The nanobody covered a mostly helical surface of Centrin 4, where acidic side chains lay beside a hydrophobic patch and the exposed backbone of a helix running into a loop.

Target sequence: MASSHRTTLDQWKKKAAKVELNDTQKQEIKEAFDLFDIDGSGTIDLKELKIAMRALGFEPKKEEVKQLITEIDKEGTGTICFEDFFAIMSIKMEMLDEADRDGDGEINEEEFLKMMRKTSLY

Starting nanobody: EVQLVESGGGLVQPGGSLRLSCAASGFIFHRSAMSWVRQAPGKGLEWIGRIFGSGRENYNPSLKSLVTISRDNSKNTLYLQMNSLRAEDTATYYCAKVNLAGLRFYSPINAMDYWGQGTTVTVSS

Predicted starting complex, target first:
Amino acid sequence: MASSHRTTLDQWKKKAAKVELNDTQKQEIKEAFDLFDIDGSGTIDLKELKIAMRALGFEPKKEEVKQLITEIDKEGTGTICFEDFFAIMSIKMEMLDEADRDGDGEINEEEFLKMMRKTSLY
Amino acid sequence: EVQLVESGGGLVQPGGSLRLSCAASGFIFHRSAMSWVRQAPGKGLEWIGRIFGSGRENYNPSLKSLVTISRDNSKNTLYLQMNSLRAEDTATYYCAKVNLAGLRFYSPINAMDYWGQGTTVTVSS
């Protein structure tokens, strides 16, 4: 009886737990989140999600942001907590690091969205 | 106080290479995103790119093939490597410290809170 929302986020967190970030990368994610967590509640408004991602050096298209919000905000709170933000950004940073090793230097947004949508991604 | 001092500018022949340096002090360099910007004579500011403390880089797409940004956190120094220089690359080159909150703005130029005085590069035969 688990909702598909819980299953999808749980799979994202499971994948993120396997990501090895250095302390500088972790601090960058926290700093980006803290810029928009104005009241220190540990959550930010989902309207700020695109800009928070830009503070990490990503340029997500509107379609990517909309799909992320759909999966994050199944309950309609309009917010994202730090744990969920950290998990999502960790995955994007790992994909970017892999792209740099391949010499591309950019993440394929279609591949990112596919990974974030499906149980077949772990 | 934040200080950014660019160096390495000068006269270079077309097709040549040049490496600019920016010595940084007064802030925690290894945790700060840094940027290069240039201004050709009679033109506006043109964002070149930025590099995050982690080493992650973003570039102006029109310049990506011509430049490489790097940093040496042990020396608090930012670098801009430029290759295959052309007359249109003649400009004053500025080092700048990125304010991450400023990335709310559409233009990357508006995301910078501290600037150096610039170093001039002239590409001429």

In the starting complex, CDR2 reached from the target's Glu28 to its Ala55, Leu56 and Gly57. CDR3 met target Phe36, Glu48, Ile51, Arg54 and Ala55, while CDR1 touched target Gln27. All structures and binding effects described here were computed rather than measured, so however plausible, they remain predictions. Residues are numbered sequentially along each chain, not by an antibody scheme.

The first design, F52Y+N58W, changed two CDR2 residues. Phe52 had rested against target Ala55, Leu56 and Gly57, and Asn58 had touched Gly57 and hydrogen-bonded to its backbone. The result was a poorer predicted binder than the starting nanobody. It could not be placed reliably on the target, and the effects of the two swaps could not be separated.

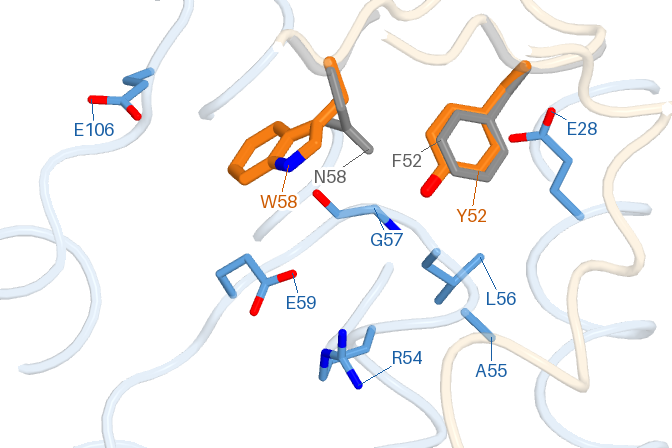
F52Y+N58W laid onto the earlier pose, with old side chains in gray, new ones in orange and target residues, including Ala55, Leu56 and Gly57, in blue. These views use one predicted model apiece and draw its polar contacts as dashes; the description keeps to bonds found in a majority of the models.

N58T, again made from the start, replaced the amide that bonded to target Gly57 with a shorter, branched side chain. The calculation disfavored it. No dependable pose emerged, although threonine's hydroxyl may have fallen short of the backbone that asparagine reached.

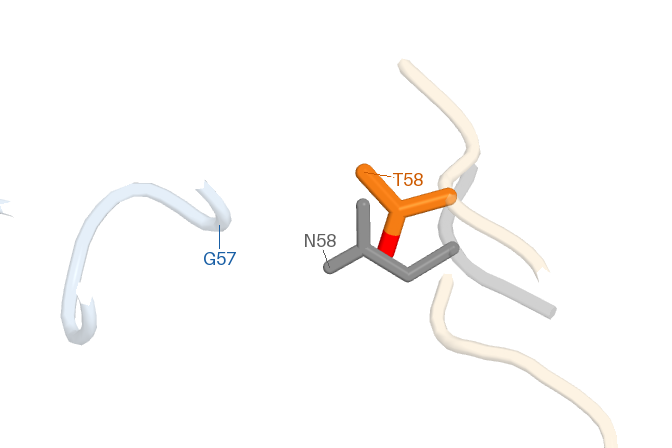
N58T beside target Gly57.

Next, N58W alone put a large indole in place of the same Gly57 contact. The modelled interaction got weaker, and the binding geometry was uncertain. In this background, tryptophan was therefore unfavorable even with the binder's Phe52 intact.

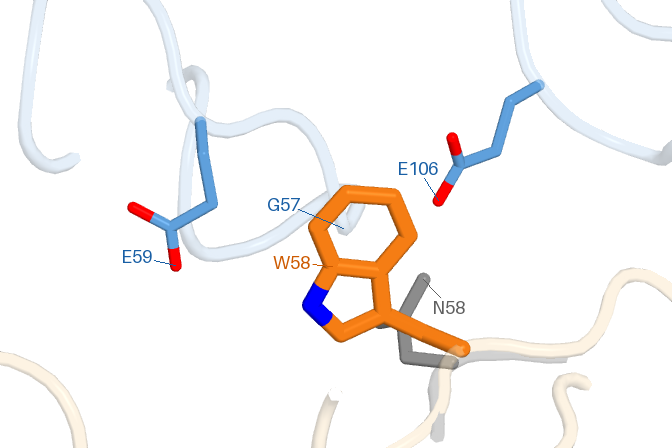
N58W with target Gly57, Glu59 and Glu106.

N58K exchanged the asparagine at target Gly57 for a long, positively charged side chain. This swap was expected to reduce affinity. With no trustworthy pose, there was no evidence that lysine gained anything from the nearby target Glu59.

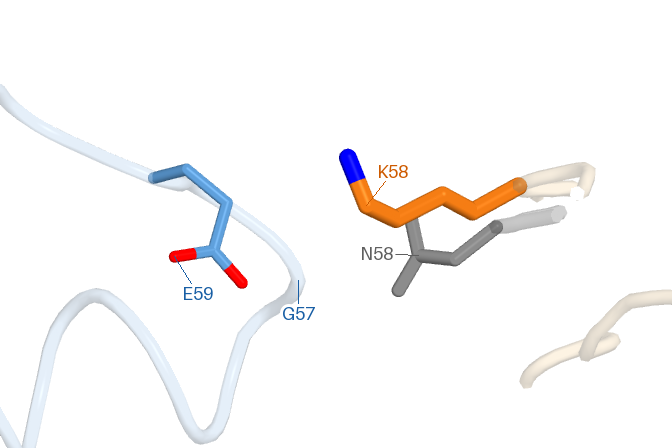
N58K near target Gly57 and Glu59.

R56F altered the binder's Arg56, which had hydrogen-bonded to the backbone of target Leu56 and leaned on Leu96. The design was disfavored, and the starting nanobody remained the current lead. Its placement was unresolved, but a phenyl ring could not have supplied arginine's hydrogen bond, which was a plausible cost.

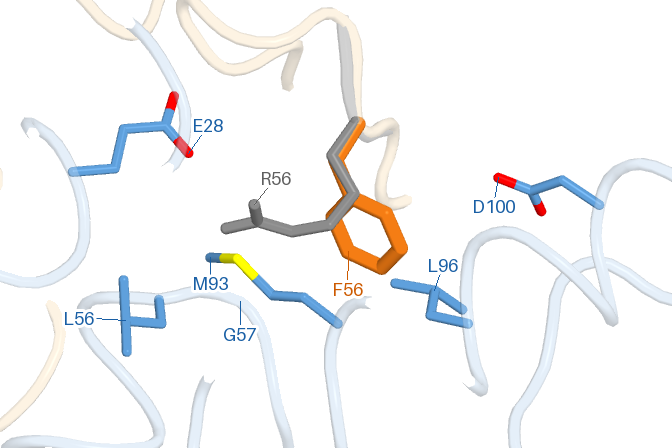
R56F superimposed on the earlier pose, among target Glu28, Leu56, Met93 and Leu96.

G53E added an acidic side chain to a CDR2 glycine whose backbone had bonded to target Glu28. It made a poorer predicted binder. The new contacts could not be established, though repulsion from target Glu28 and Glu31 offered a reasonable explanation.

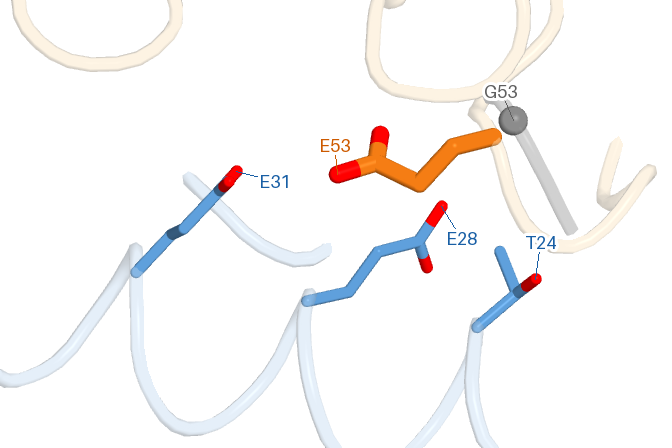
G53E laid onto the earlier pose, near target Thr24, Glu28 and Glu31.

In CDR1, A33Y enlarged an alanine that had made no consistent contact with the target. The calculation favored this design, and it became the current lead. Tyr33 lay against target Glu28 and hydrogen-bonded to Glu31, apparently spanning a gap that alanine could not. These gains seemed to outweigh two losses in CDR3: the backbone bond from Leu103 to target Arg54, and the contact of Arg104 with target Ile51.

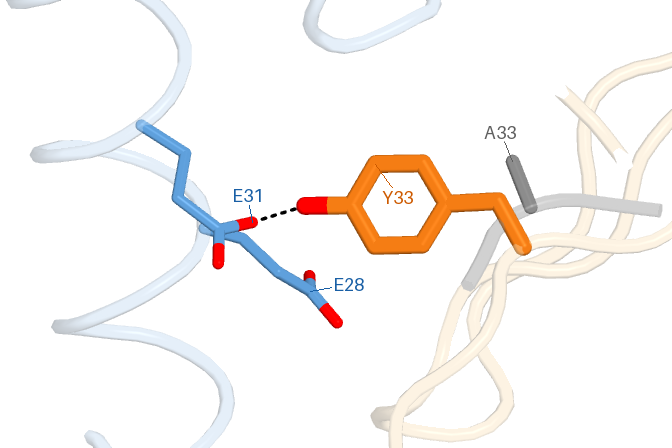
A33Y with target Glu28 and Glu31.

With Tyr33 in place, G53P substituted proline for the glycine that bonded through its backbone to target Glu28. The modelled interaction got much stronger, and the swap was carried forward. Proline, which has no backbone NH, gave up the hydrogen bond and packed against Glu28, while the binder's Tyr33 ceased to pack there. Its ring may have held CDR2 in a shape suited to binding, without the charge that glutamate had brought.

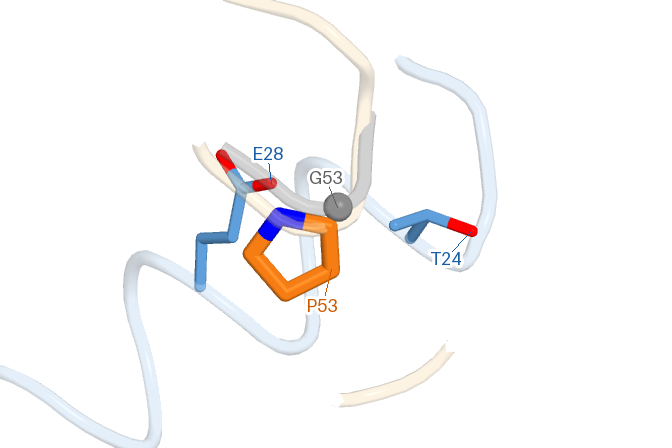
G53P beside target Thr24 and Glu28.

N58W+S107D was built on that lead. The binder's Asn58 still touched and hydrogen-bonded to target Gly57, whereas Ser107 in CDR3 had no steady partner. The pair was expected to enhance affinity, and both swaps joined the current lead. Trp58 kept the Gly57 contacts and also lay against target Arg54, and the binder's Arg50 gained a hydrogen bond to the backbone of target Ala55. Asp107 made no lasting contact. Because N58W alone had been disfavored in the starting nanobody, the gain could have reflected the earlier swaps making tryptophan useful, an indirect effect of Asp107, or both.

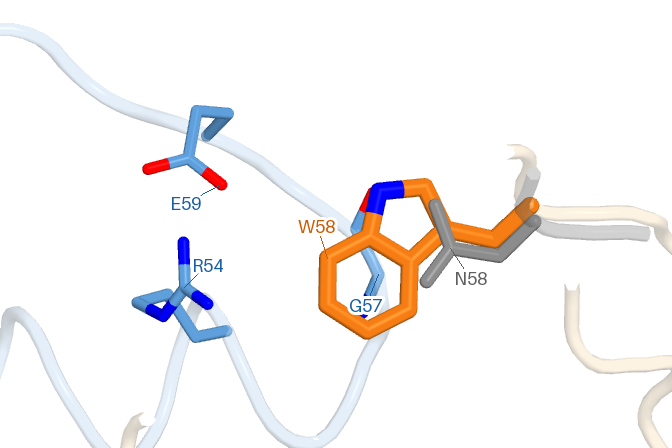
The N58W swap of N58W+S107D, with target Arg54, Gly57 and Glu59.

P53A+Y106S trimmed two binder side chains. Pro53 had sat against target Glu28, and Tyr106 had covered target Ile51 and Arg54 while bonding to Arg54 through its own backbone. This was a poorer predicted binder than the current lead. Ala53 regained the backbone bond to Glu28, the binder's Tyr33 packed there again, and Ser106 kept only the backbone bond to Arg54. Lost rigidity, lost aromatic packing or both could have been responsible.

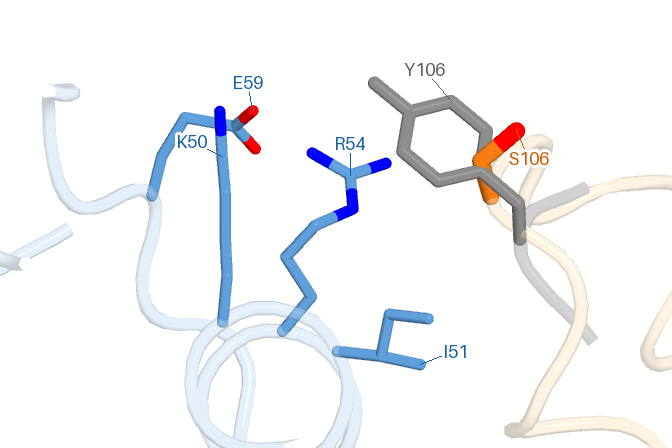
The Y106S swap of P53A+Y106S, with target Lys50, Ile51 and Arg54.

R104F replaced a CDR3 arginine that lay along target Leu35 and Phe36 and hydrogen-bonded to the Leu35 backbone. The calculation strongly disfavored it. Phe104 touched only Phe36, and the nanobody shifted. Although its Tyr33 regained packing against target Glu28, its Phe52, Leu100 and Leu103 lost their contacts with target Gly57, Glu31 and Leu35, respectively. Arginine probably suited this hydrophobic patch because its aliphatic stem could pack while its polar tip anchored the loop.

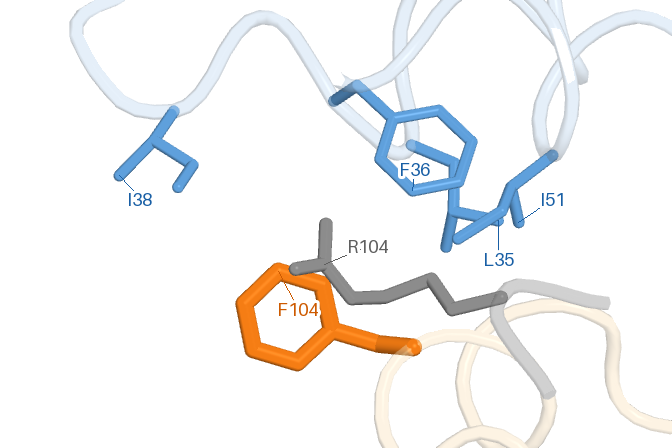
R104F among target Leu35, Phe36, Ile38 and Ile51.

R56W returned to the binder's Arg56, which in the current lead formed a salt bridge with target Glu28 in addition to its Leu56 backbone bond and Leu96 contact. The swap was expected to reduce affinity sharply. No reliable pose was found. As with phenylalanine earlier, an aromatic ring seemed a poor substitute for a flexible, positively charged hydrogen-bond donor.

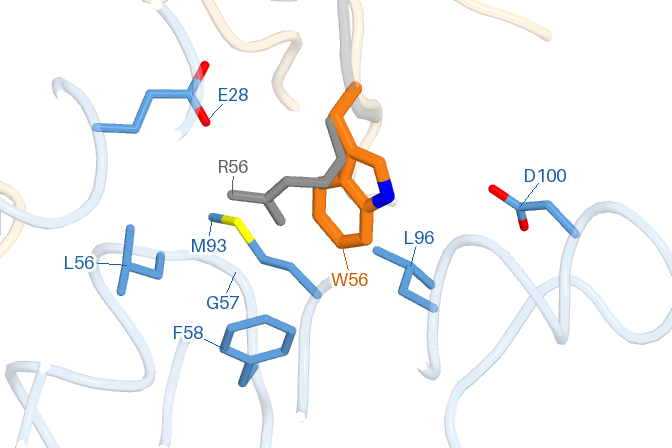
R56W superimposed on the earlier pose, with target Glu28, Leu56, Phe58 and Leu96.

L103R introduced a charge where the binder's Leu103 had nestled against target Leu35 and Ala55. The modelled interaction became far weaker. The design's contacts were left undetermined, but placing a guanidinium group between two nonpolar side chains would probably have cost it water without offering a compensating charge.

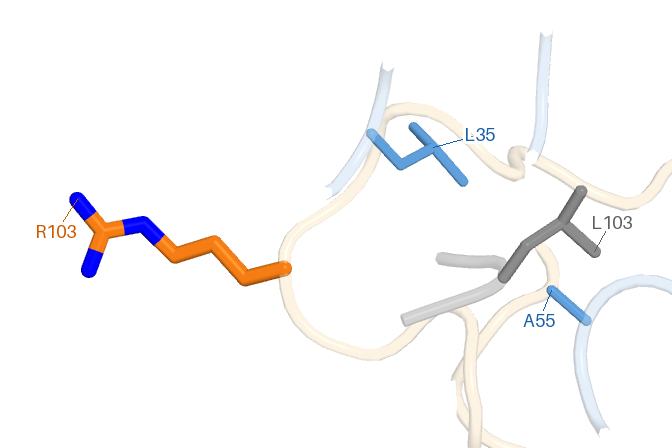
L103R laid onto the earlier pose, beside target Leu35 and Ala55.

S54Y enlarged a CDR2 serine that touched target Thr24 and hydrogen-bonded to Glu28 through both backbone and side chain. The outcome was a much poorer predicted binder, with no settled position on the target. Tyrosine retained a hydroxyl but carried it much farther from the backbone, so it likely could not reproduce serine's compact grip on Glu28.

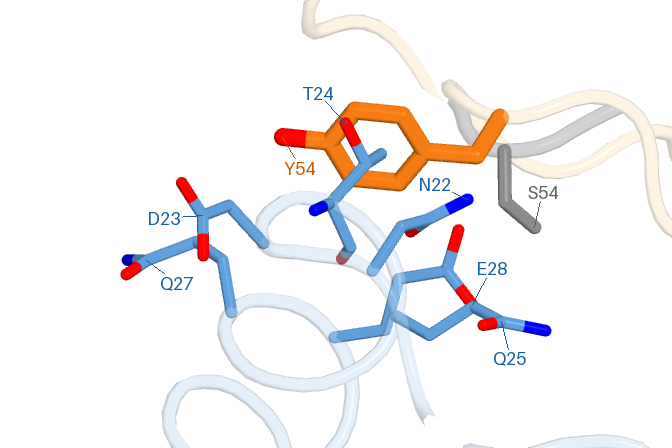
S54Y overlaid on the earlier pose, near target Thr24, Gln25, Gln27 and Glu28.

R50I put a branched hydrocarbon in place of the binder's Arg50, which had bonded to the backbone of target Ala55. This design was heavily disfavored by the calculation. Its binding mode was unclear, though isoleucine lacked both the reach and the donor groups for that bond, which may have accounted for the loss.

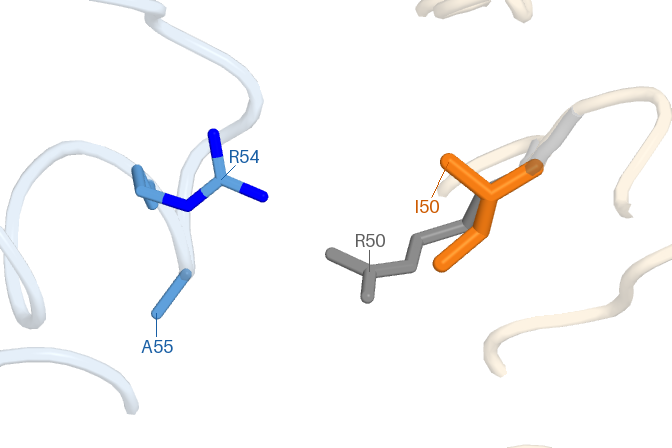
R50I laid onto the earlier pose, with target Arg54 and Ala55.

The best design overall was A33Y+G53P+N58W+S107D, a far better predicted binder than the start, with a confidently modelled interface.

Its sequence: EVQLVESGGGLVQPGGSLRLSCAASGFIFHRSYMSWVRQAPGKGLEWIGRIFPSGREWYNPSLKSLVTISRDNSKNTLYLQMNSLRAEDTATYYCAKVNLAGLRFYDPINAMDYWGQGTTVTVSS

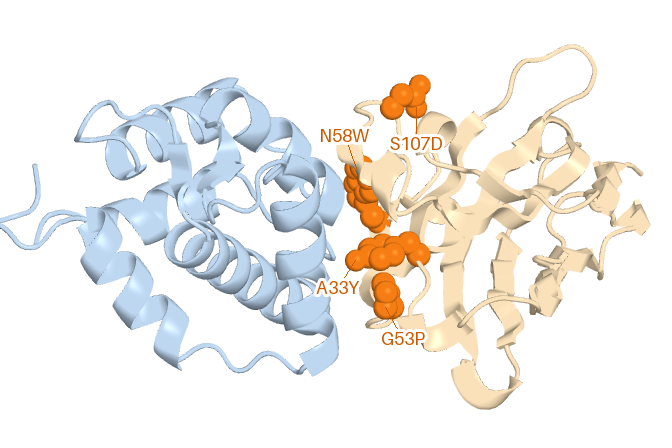
The whole final complex, with Centrin 4 in pale blue, the nanobody in pale orange and the side chains of A33Y+G53P+N58W+S107D as orange spheres.

Against the target's acidic Glu28 and Glu31, the predictions favored hydrogen-bond donors and close packing. Binder position 33 did best with a tyrosine that reached Glu31, position 53 with a rigid proline, position 54 with a small hydroxyl, and position 56 with an arginine linking Glu28 to the target's Leu56 backbone.

Along target Arg54 to Gly57, they favored side chains that bonded to exposed backbone, as the binder's Arg50 and Trp58 did, together with aromatic packing from its Phe52 and Tyr106. The latter two were changed only in paired swaps, and Trp58 was favored only alongside Tyr33, Pro53 and Asp107. At target Leu35 and Phe36, the preference was for a nonpolar residue at binder position 103 and an arginine that both packed and bonded at 104. The binder's Leu100 also touched target Glu31, and its framework Lys64 formed a salt bridge with target Glu106, but neither was varied.

The predictions argued against an acid at binder position 53, bulk at 54 and a positive charge at 103. Most consistently, they argued against trading the backbone-bonding arginines at 50, 56 and 104 for hydrophobic side chains, even where the neighboring target surface was itself hydrophobic.